Editing a minibinder against a Bowmanella DUF6795 protein

The target was a DUF6795 domain-containing protein from Bowmanella, possibly a single domain of it. The binder was a helical minibinder of 79 residues. Every structure and binding outcome described here was computed, and none was measured.

Target sequence: MGLFSKSMFTEVEGVVLLNGEPVEGAEVISSYDWSAKDEKKSKTVTTDKNGRFFFEEWKSQSILSLVFPMQPVISQKIIIRFKGEEYTAWRNIKNTYGTGDEVGKAPIRIECDLESEFKEQIEGGYYGICKIAD

Starting binder: NPYESFNQLLNRLVNAIDRGKVSKEEALQLFFFFTQQYQEIIKAIDEDPNLSDEEKQELKELFKSMYKFFYRQVRDHLQ

A model of the two together, with the target as the first chain:
């Protein structure tokens, strides 16, 4: 069964900071939306005392129609909510089914300083305030 | 083929919305344009002599899912 699993969003390890200091108690929402199957999922977690959050890989077992094999279009989003404000941590369109394909490795490790600007993150090819972390 | 071209169009339009540089008015224009393309692909499926009735139904459900997906992306952008 694992050979037919499709990765909707690779595992994510992240940290939320405010001007470099860890943010405890921020809500972090991960979601995907897969165009071909009208399939959407989301999960909310809360940052720990060190500002850290974690999402297990989103996998789908849905079977595709074989009439035409087409490149996937999978919307991925991570949103951070803190003190009534909303921040886009990650916004990306995944065009493959492989684990680690988003940034070339698994897990995806990101550092999300809430003072950062929303922009294209060149090294990862996604948009948001978070930088790829080592 | 027109089915793959539709998927490529979807991908380009969603990426344009995700960049955040598309105004609300522009997003609505893209939605109307995509709606026209969706109507064309449904007609193409119905008229395709190489598809069985079952294959036509499967393709229509696929493209309907893709259309609903784009509607959600535009709706979220307008909020």
């Amino acid at each position: 069964m694992g050979l037919f699993s499709k990765s909707m969003f690779t595992e994510v390890e992240g940290v939320v900071l405010l001007n470099g200091e860890p943010v405890e108690g921020a809500e972090v929402i991960s979601s995907y939306d897969w165009s071909a199957k009208d399939e959407k999922k989301s999960k909310t977690v809360t940052t720990d005392k060190n500002g850290r959050f974690f999402f297990e890989e989103w996998k789908s077992q849905s079977i595709l129609s074989l009439v035409f094999p087409m490149q996937p279009v999978i919307s991925q989003k991570i949103i951070i909510r803190f003190k009534g404000e909303e921040y886009t941590a990650w916004r990306n369109i995944k065009n493959t089914y492989g684990t680690g394909d988003e940034v070339g490795k698994a897990p995806i490790r990101i550092e999300c300083d809430l003072e950062s600007e929303f922009k294209e993150q060149i090294e990862g090819g996604y948009y948001g305030i978070c930088k790829i972390a080592d | 083929n027109p089915y793959e071209s539709f998927n490529q169009l979807l991908n380009r339009l969603v990426n344009a919305i995700d960049r955040g540089k598309v105004s609300k008015e522009e997003a609505l224009q893209l939605f109307f344009f995509f709606t026209q393309q969706y109507q064309e692909i449904i007609k193409a499926i119905d008229e395709d002599p190489n598809l069985s009735d079952e294959e036509k139904q499967e393709l229509k459900e696929l493209f309907k899912s893709m259309y609903k997906f784009f509607y959600r992306q535009v709706r979220d952008h307008l909020q």

The target's site combined a charged patch (Asp33, Asp38 and Lys40, near Ser35 and Ala36), a largely hydrophobic loop (Ser65 to Val73), and a region around Lys77, Arg91, Ile93 and Asn95. The binder faced it with helices 1 and 3. Each candidate carried a pair of edits and was compared with the incumbent, the best design up to that point.

1. In the presence of K68A+F69L, predicted binding to the target appeared greatly diminished. In the starting binder, Lys68 formed a salt bridge with target Asp38, and Phe69 rested against target Asp33, Ser35, Val73 and Ser75. The candidate could not be placed reliably, so its contacts were unknown. Removing a charge and shrinking a central aromatic side chain may both have been costly.

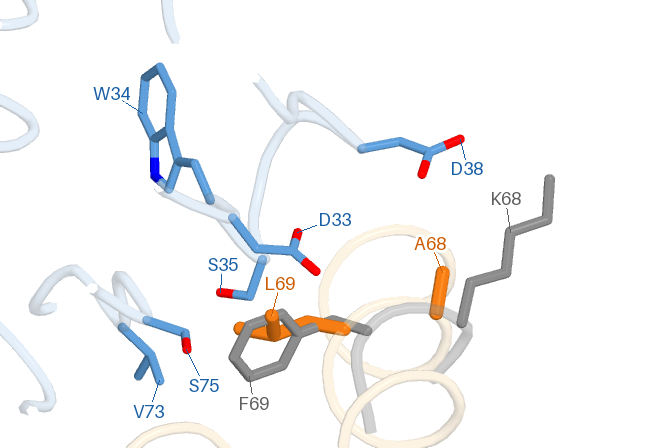
F69L and K68A, overlaid on the earlier design's pose near target Asp33, Ser35, Asp38 and Val73, with old side chains gray, new ones orange and target residues blue. Throughout, dashed lines are the polar contacts of just the one model drawn; the description keeps to bonds found in a majority of the models.

2. Introducing L62V+R72H into the binder sharply lowered its predicted affinity. Binder Leu62 had touched target Ala36 and Met70, whereas the shorter valine reached only Ala36. Binder Arg72 had formed salt bridges with target Asp33 and Asp38, but histidine merely grazed target Lys40. Being shorter and mostly uncharged, histidine was probably a poor partner for the aspartates.

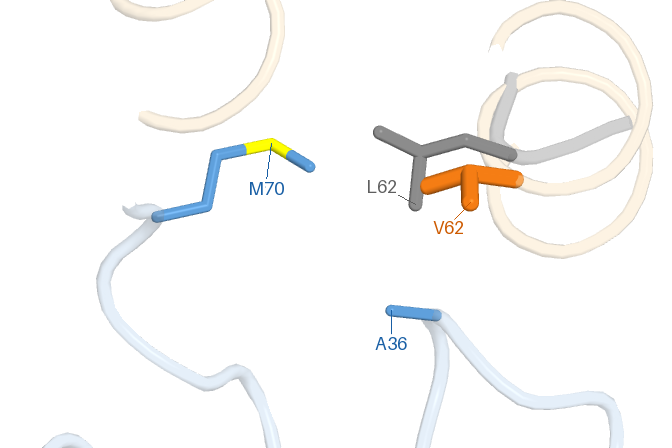
L62V beside target Ala36 and Met70.

3. According to the prediction, the N11H+R19F variant bound far worse than the incumbent. At binder position 11, histidine kept asparagine's contact with target Val73 but not its hydrogen bond to target Asn95. Binder Phe19 only brushed target Tyr127, against which arginine had lain. Binder Asp18 and Asp76 also lost interactions, suggesting that this end of the interface had loosened.

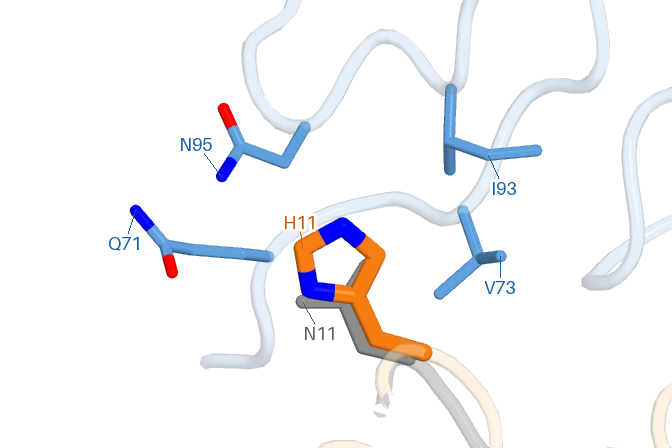
N11H beside target Val73, Ile93 and Asn95.

4. With N7Q+R72I, modelled binding appeared much weaker. Binder Asn7 had lain against target Met70 and hydrogen-bonded to the backbone of target Gln71, a geometry that the longer glutamine might not reproduce. Isoleucine could not supply the salt bridges of binder Arg72. No dependable complex emerged, so these explanations rested on chemistry alone.

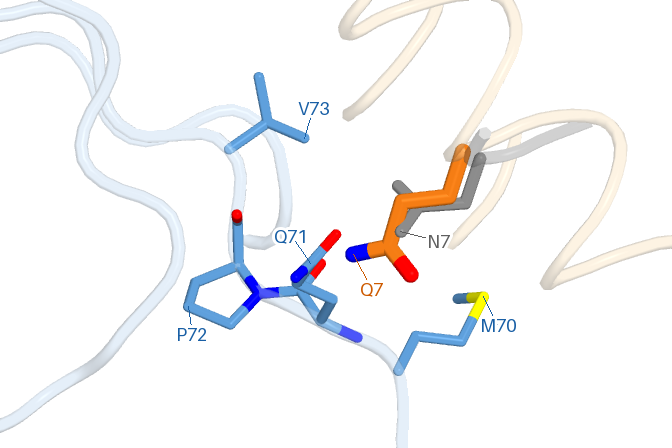
N7Q, overlaid on the earlier design's pose near target Met70, Gln71 and Val73.

5. Introducing N15K+M66Y raised the binder's predicted affinity. Binder Lys15 kept asparagine's contact with target Ile93 and added a hydrogen bond to target Asn95. Binder Tyr66 lacked methionine's backbone hydrogen bond with target Ser35, but covered both Ser35 and Ala36. Elsewhere, binder Leu51 met target Phe68, while binder Leu62 left target Met70. The longer reach of lysine or the broad ring of tyrosine could have explained the gain. Both edits were carried forward in the new incumbent.

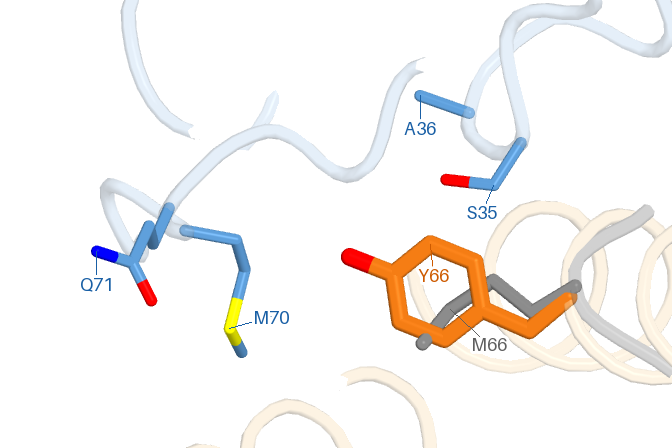
M66Y beside target Ser35, Ala36 and Met70.

6. The Y3F+R19Q variant was predicted to bind worse than the incumbent. Binder Phe3 still touched target Phe68, and binder Gln19 still touched target Tyr127, so the edited positions' contacts did not explain the decline. Binder Leu51 and Glu55 did lose touch with target Phe68 and Val67, respectively, which may have mattered.

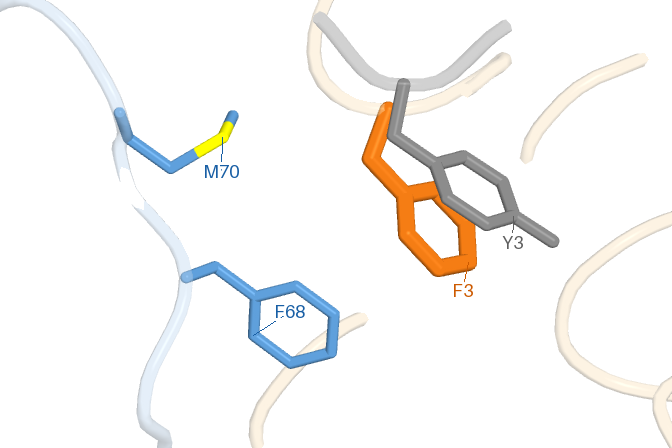
Y3F beside target Phe68 and Met70.

7. In the presence of L10H+D18E, computed binding appeared diminished. Binder His10 retained leucine's contact with target Val73 and added a hydrogen bond to target Ser35. Binder Glu18 kept aspartate's salt bridge with target Arg91, but exchanged a backbone hydrogen bond to that residue for a hydrogen bond to target Ser75. Meanwhile, binder Gln73 lost its bond to target Asp33. The new polar contacts may not have repaid the cost of burying histidine where leucine had been.

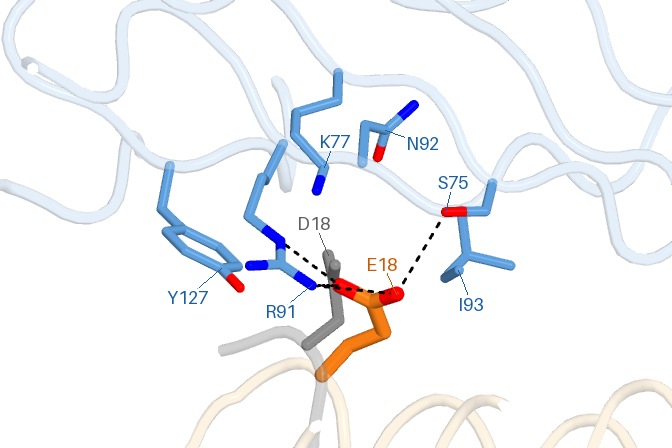
D18E beside target Ser75, Arg91 and Ile93.

8. Introducing L10I+L62V lowered the expected affinity by a wide margin. In the incumbent, binder Leu10 touched target Val73 and binder Leu62 touched target Ala36. The candidate's placement was too uncertain for its contacts to be read. Both replacements remained hydrophobic, but they branch close to the backbone, which changes their shape and tends to suit a helix less well than leucine does.

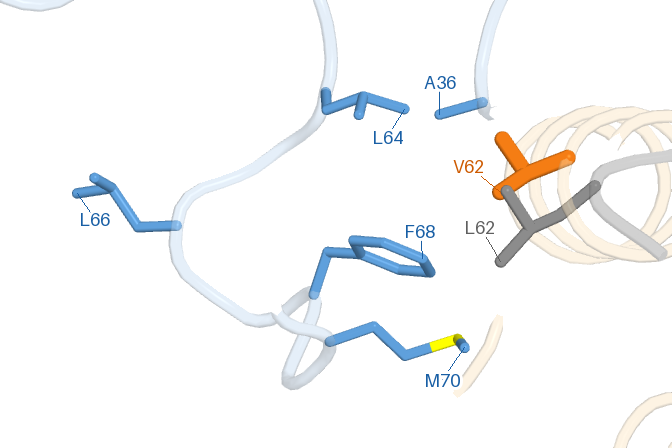
L62V beside target Ala36, Leu66 and Met70.

9. According to the prediction, the N11D+D18V variant bound about as well as the incumbent. Binder Asp11 preserved the hydrogen bond to target Asn95 but lost contact with target Val73. Binder Val18 gave up aspartate's salt bridge and backbone hydrogen bond with target Arg91, yet still lay against Arg91 and Ile93. That salt bridge therefore seemed dispensable, unless other changes compensated, such as the new contact between binder Tyr66 and target Met70. The incumbent stayed.

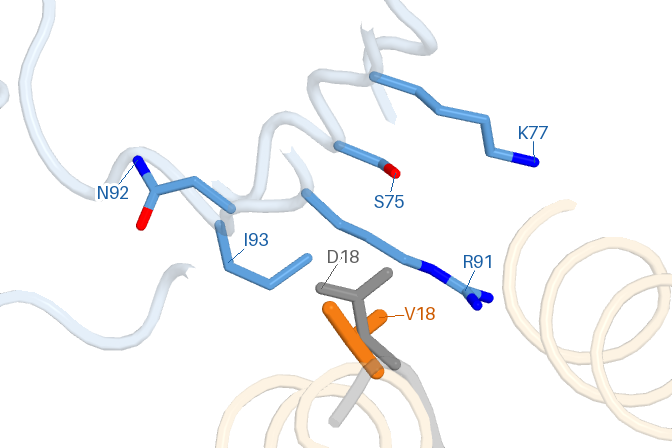
D18V beside target Arg91 and Ile93.

10. With L62I+Y66F, predicted binding appeared reduced. Binder residue 62 shifted its contact from target Ala36 to target Ser65. Binder Phe66 kept tyrosine's contacts with target Ser35 and Ala36 and also reached target Met70. Because the ring lost no contacts, the altered fit of isoleucine was the likelier cause, though a role for tyrosine's hydroxyl could not be excluded.

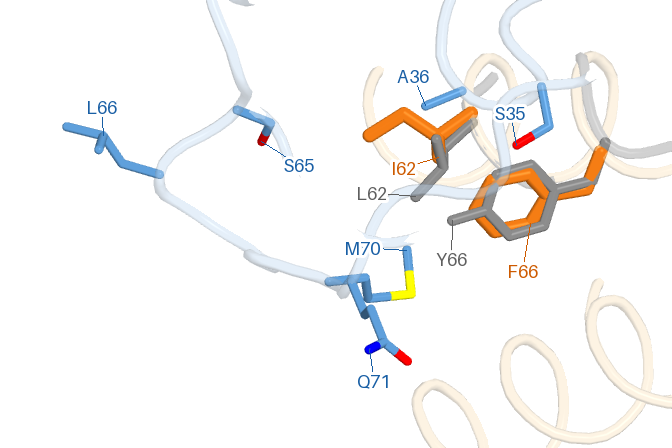
Y66F and L62I near target Ser35, Ala36, Ser65 and Met70.

11. Introducing E55V+F69W greatly lowered the modelled affinity. Binder Glu55 had leaned on target Val67, whereas valine made no lasting contact. Binder Trp69 gained hydrogen bonding to target Asp33 but lost phenylalanine's contact with target Ser75, and neighbouring binder Arg72 no longer lay against target Lys40. The larger ring may have fitted poorly into a space that suited phenylalanine.

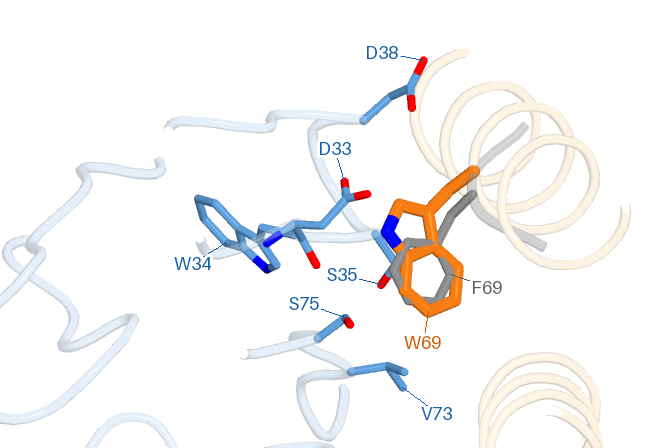
F69W beside target Asp33, Ser35, Val73 and Ser75.

12. The E4Q+S65N variant was predicted to bind better than the incumbent. Binder Glu4 had only skimmed target Met70, whereas glutamine settled against it and hydrogen-bonded to the backbone of target Pro69. Binder Asn65 kept serine's contact with target Ala36, bonded to that residue's backbone and reached target Asp38. Binder Leu59 also met target Val67, and binder Leu62 regained target Met70. Amides can donate hydrogen bonds to exposed backbone carbonyls, which plausibly helped at either position. This candidate became the incumbent, with both edits carried forward.

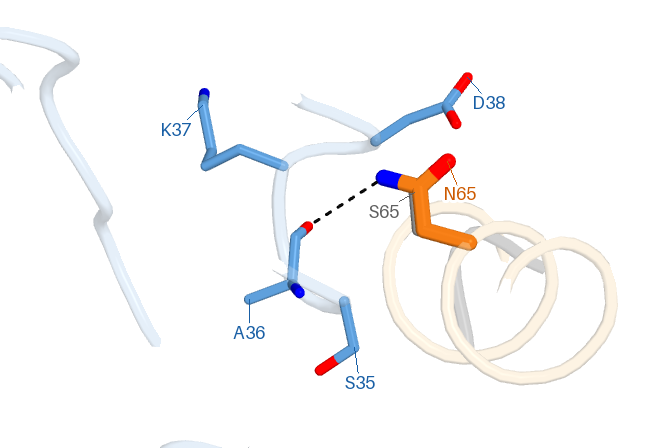
S65N beside target Ala36, Lys37 and Asp38.

13. In the presence of E55W+E58F, computed binding appeared severely diminished. Binder Trp55 kept glutamate's contact with target Val67. Binder Glu58 had made only glancing contacts, while phenylalanine lay against target Leu64 and Phe68. However, binder Gln4 lost its hold on target Pro69 and Met70, and binder Leu51 left target Phe68. The bulky rings may have displaced the hydrophobic loop from its existing partners.

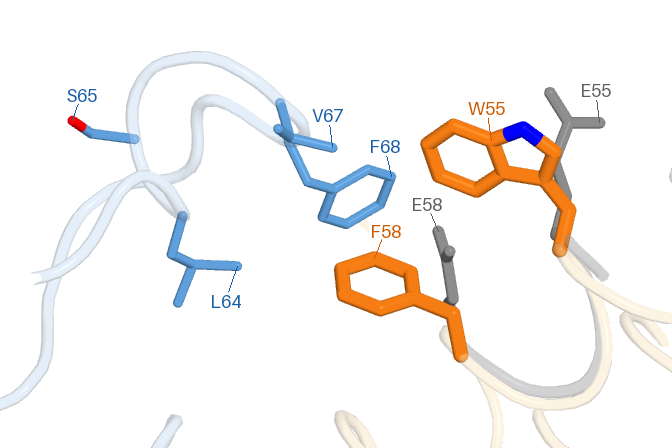
E58F and E55W near target Leu64, Val67 and Phe68.

14. Introducing R72K+Q73Y lowered the binder's predicted affinity. Binder Lys72 preserved the salt bridges with target Asp33 and Asp38, but lost arginine's snug contact with target Lys40 while remaining near its like charge. Binder Tyr73 lacked glutamine's hydrogen bond to Asp33 and only grazed target Ser75 and Ile93. The salt bridge from binder Asp76 to target Lys77 also disappeared. Keeping the charge was apparently insufficient when the surrounding polar network changed.

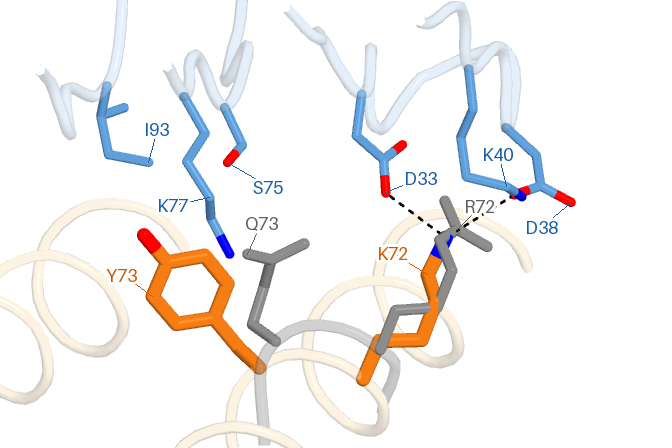
R72K and Q73Y near target Asp33, Asp38, Lys40 and Ser75.

15. According to the prediction, the R19L+L62I variant bound less well than the incumbent. Binder Leu19 maintained arginine's contact with target Tyr127. Binder Leu62 had nestled among target Ala36, Leu66 and Met70, but isoleucine made only faint contact with target Ala36 and Ser65. Binder Gln4 also slipped off Met70. The losses again suggested that shape mattered at position 62, beyond hydrophobicity alone.

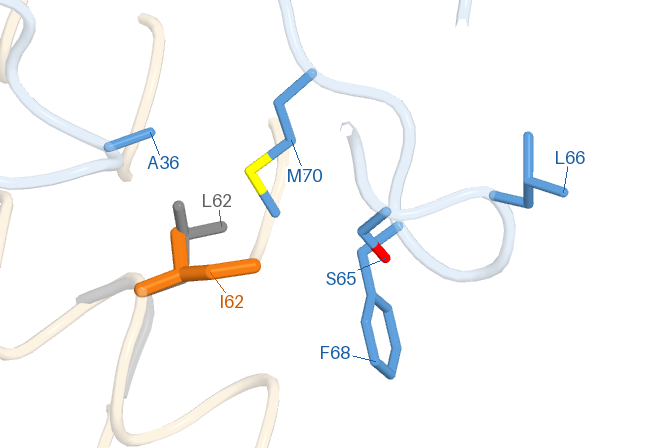
L62I beside target Ala36, Ser65, Leu66 and Met70.

16. With R72N+R75L, modelled binding appeared far weaker. The short, neutral binder Asn72 made no persistent contact, forfeiting the salt bridges with target Asp33 and Asp38. Binder position 75 did not engage the target steadily as either arginine or leucine. The loss of Arg72 was thus the more direct explanation, although several contacts with the target's hydrophobic loop vanished too.

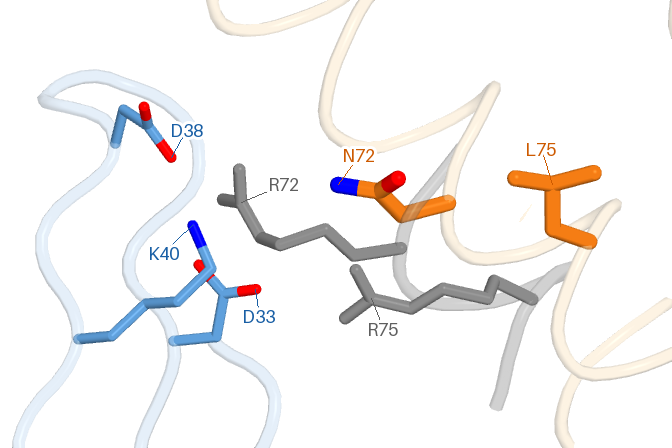
R72N and R75L near target Asp33, Asp38 and Lys40.

17. Introducing V14K+R72K steeply lowered the expected affinity, and the candidate had no trustworthy bound arrangement. Binder Val14 had rested on target Ile93, and binder Arg72 had spanned the target's aspartates. Lysine at position 72 had still allowed a complex in candidate 14, so suspicion fell on placing a long, charged side chain at the hydrophobic position 14.

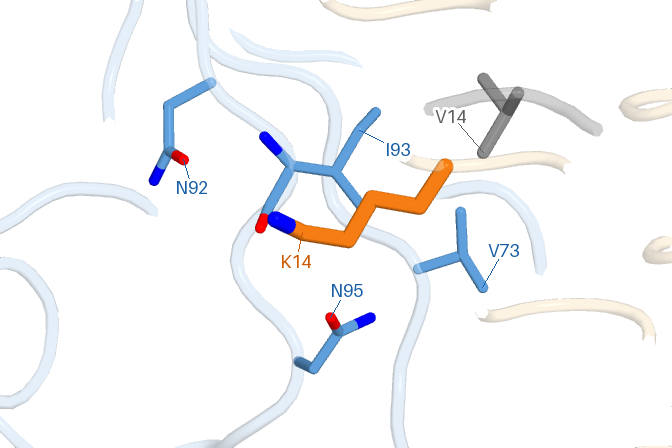
V14K beside target Val73, Ile93 and Asn95.

18. The Y3W+L62I variant was predicted to bind far worse than the incumbent. Binder Trp3 lost tyrosine's contact with target Phe68 and scarcely reached target Met70. Binder Ile62 kept Met70 but lost target Ala36 and Leu66. Although binder Glu58 gained hydrogen bonds to target Ser65, binder Gln4 and Glu55 lost their contacts with the same loop. Both replacements probably disturbed how that loop was held.

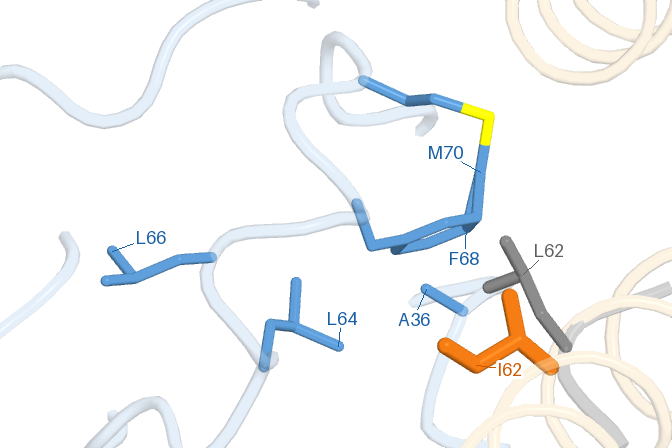
L62I beside target Ala36, Leu66, Phe68 and Met70.

The best design overall was candidate 12, which carried E4Q+N15K+S65N+M66Y. It was predicted to bind far better than the starting binder, and its interface was modelled with confidence.

Final binder: NPYQSFNQLLNRLVKAIDRGKVSKEEALQLFFFFTQQYQEIIKAIDEDPNLSDEEKQELKELFKNYYKFFYRQVRDHLQ

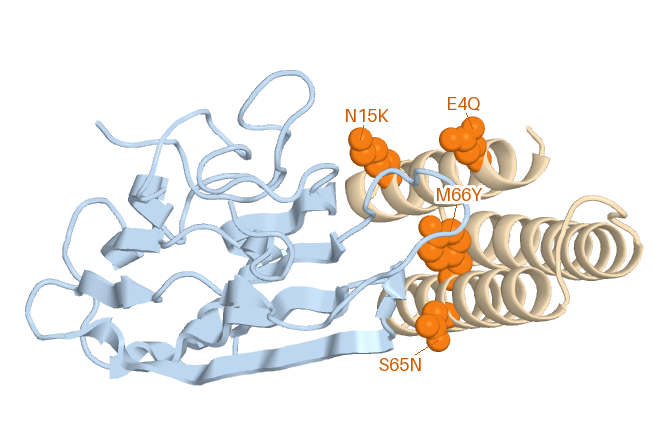
The whole final complex, with the target pale blue, the binder pale orange and side chains that differ from the start shown as orange spheres.

Because the edits came in pairs, the preferences of individual positions remained inferences. At the target's charged patch, the predictions favored binder Arg72 spanning Asp33 and Asp38, supported by the positive Lys68 and the hydrogen-bonding Gln73. Beside target Ser35 and Ala36, they favored phenylalanine at binder position 69, tyrosine at 66 and a backbone-bonding asparagine at 65.

Along the target's hydrophobic loop, the predictions favored leucine at binder positions 10 and 62, tyrosine at 3, and amides at 4 and 7 that reached the target backbone. Near target Ile93 and Asn95, they favored a small hydrophobic residue at binder position 14, a short hydrogen-bonding one at 11 and lysine at 15, while position 18 appeared able to accept valine.

The changes to avoid, by these predictions, were replacing Arg72, putting valine or isoleucine at 62, resizing Phe69, adding charge at 14 and crowding the loop with larger aromatic rings. The favored designs added hydrogen bonds and close contacts while leaving these central side chains in place.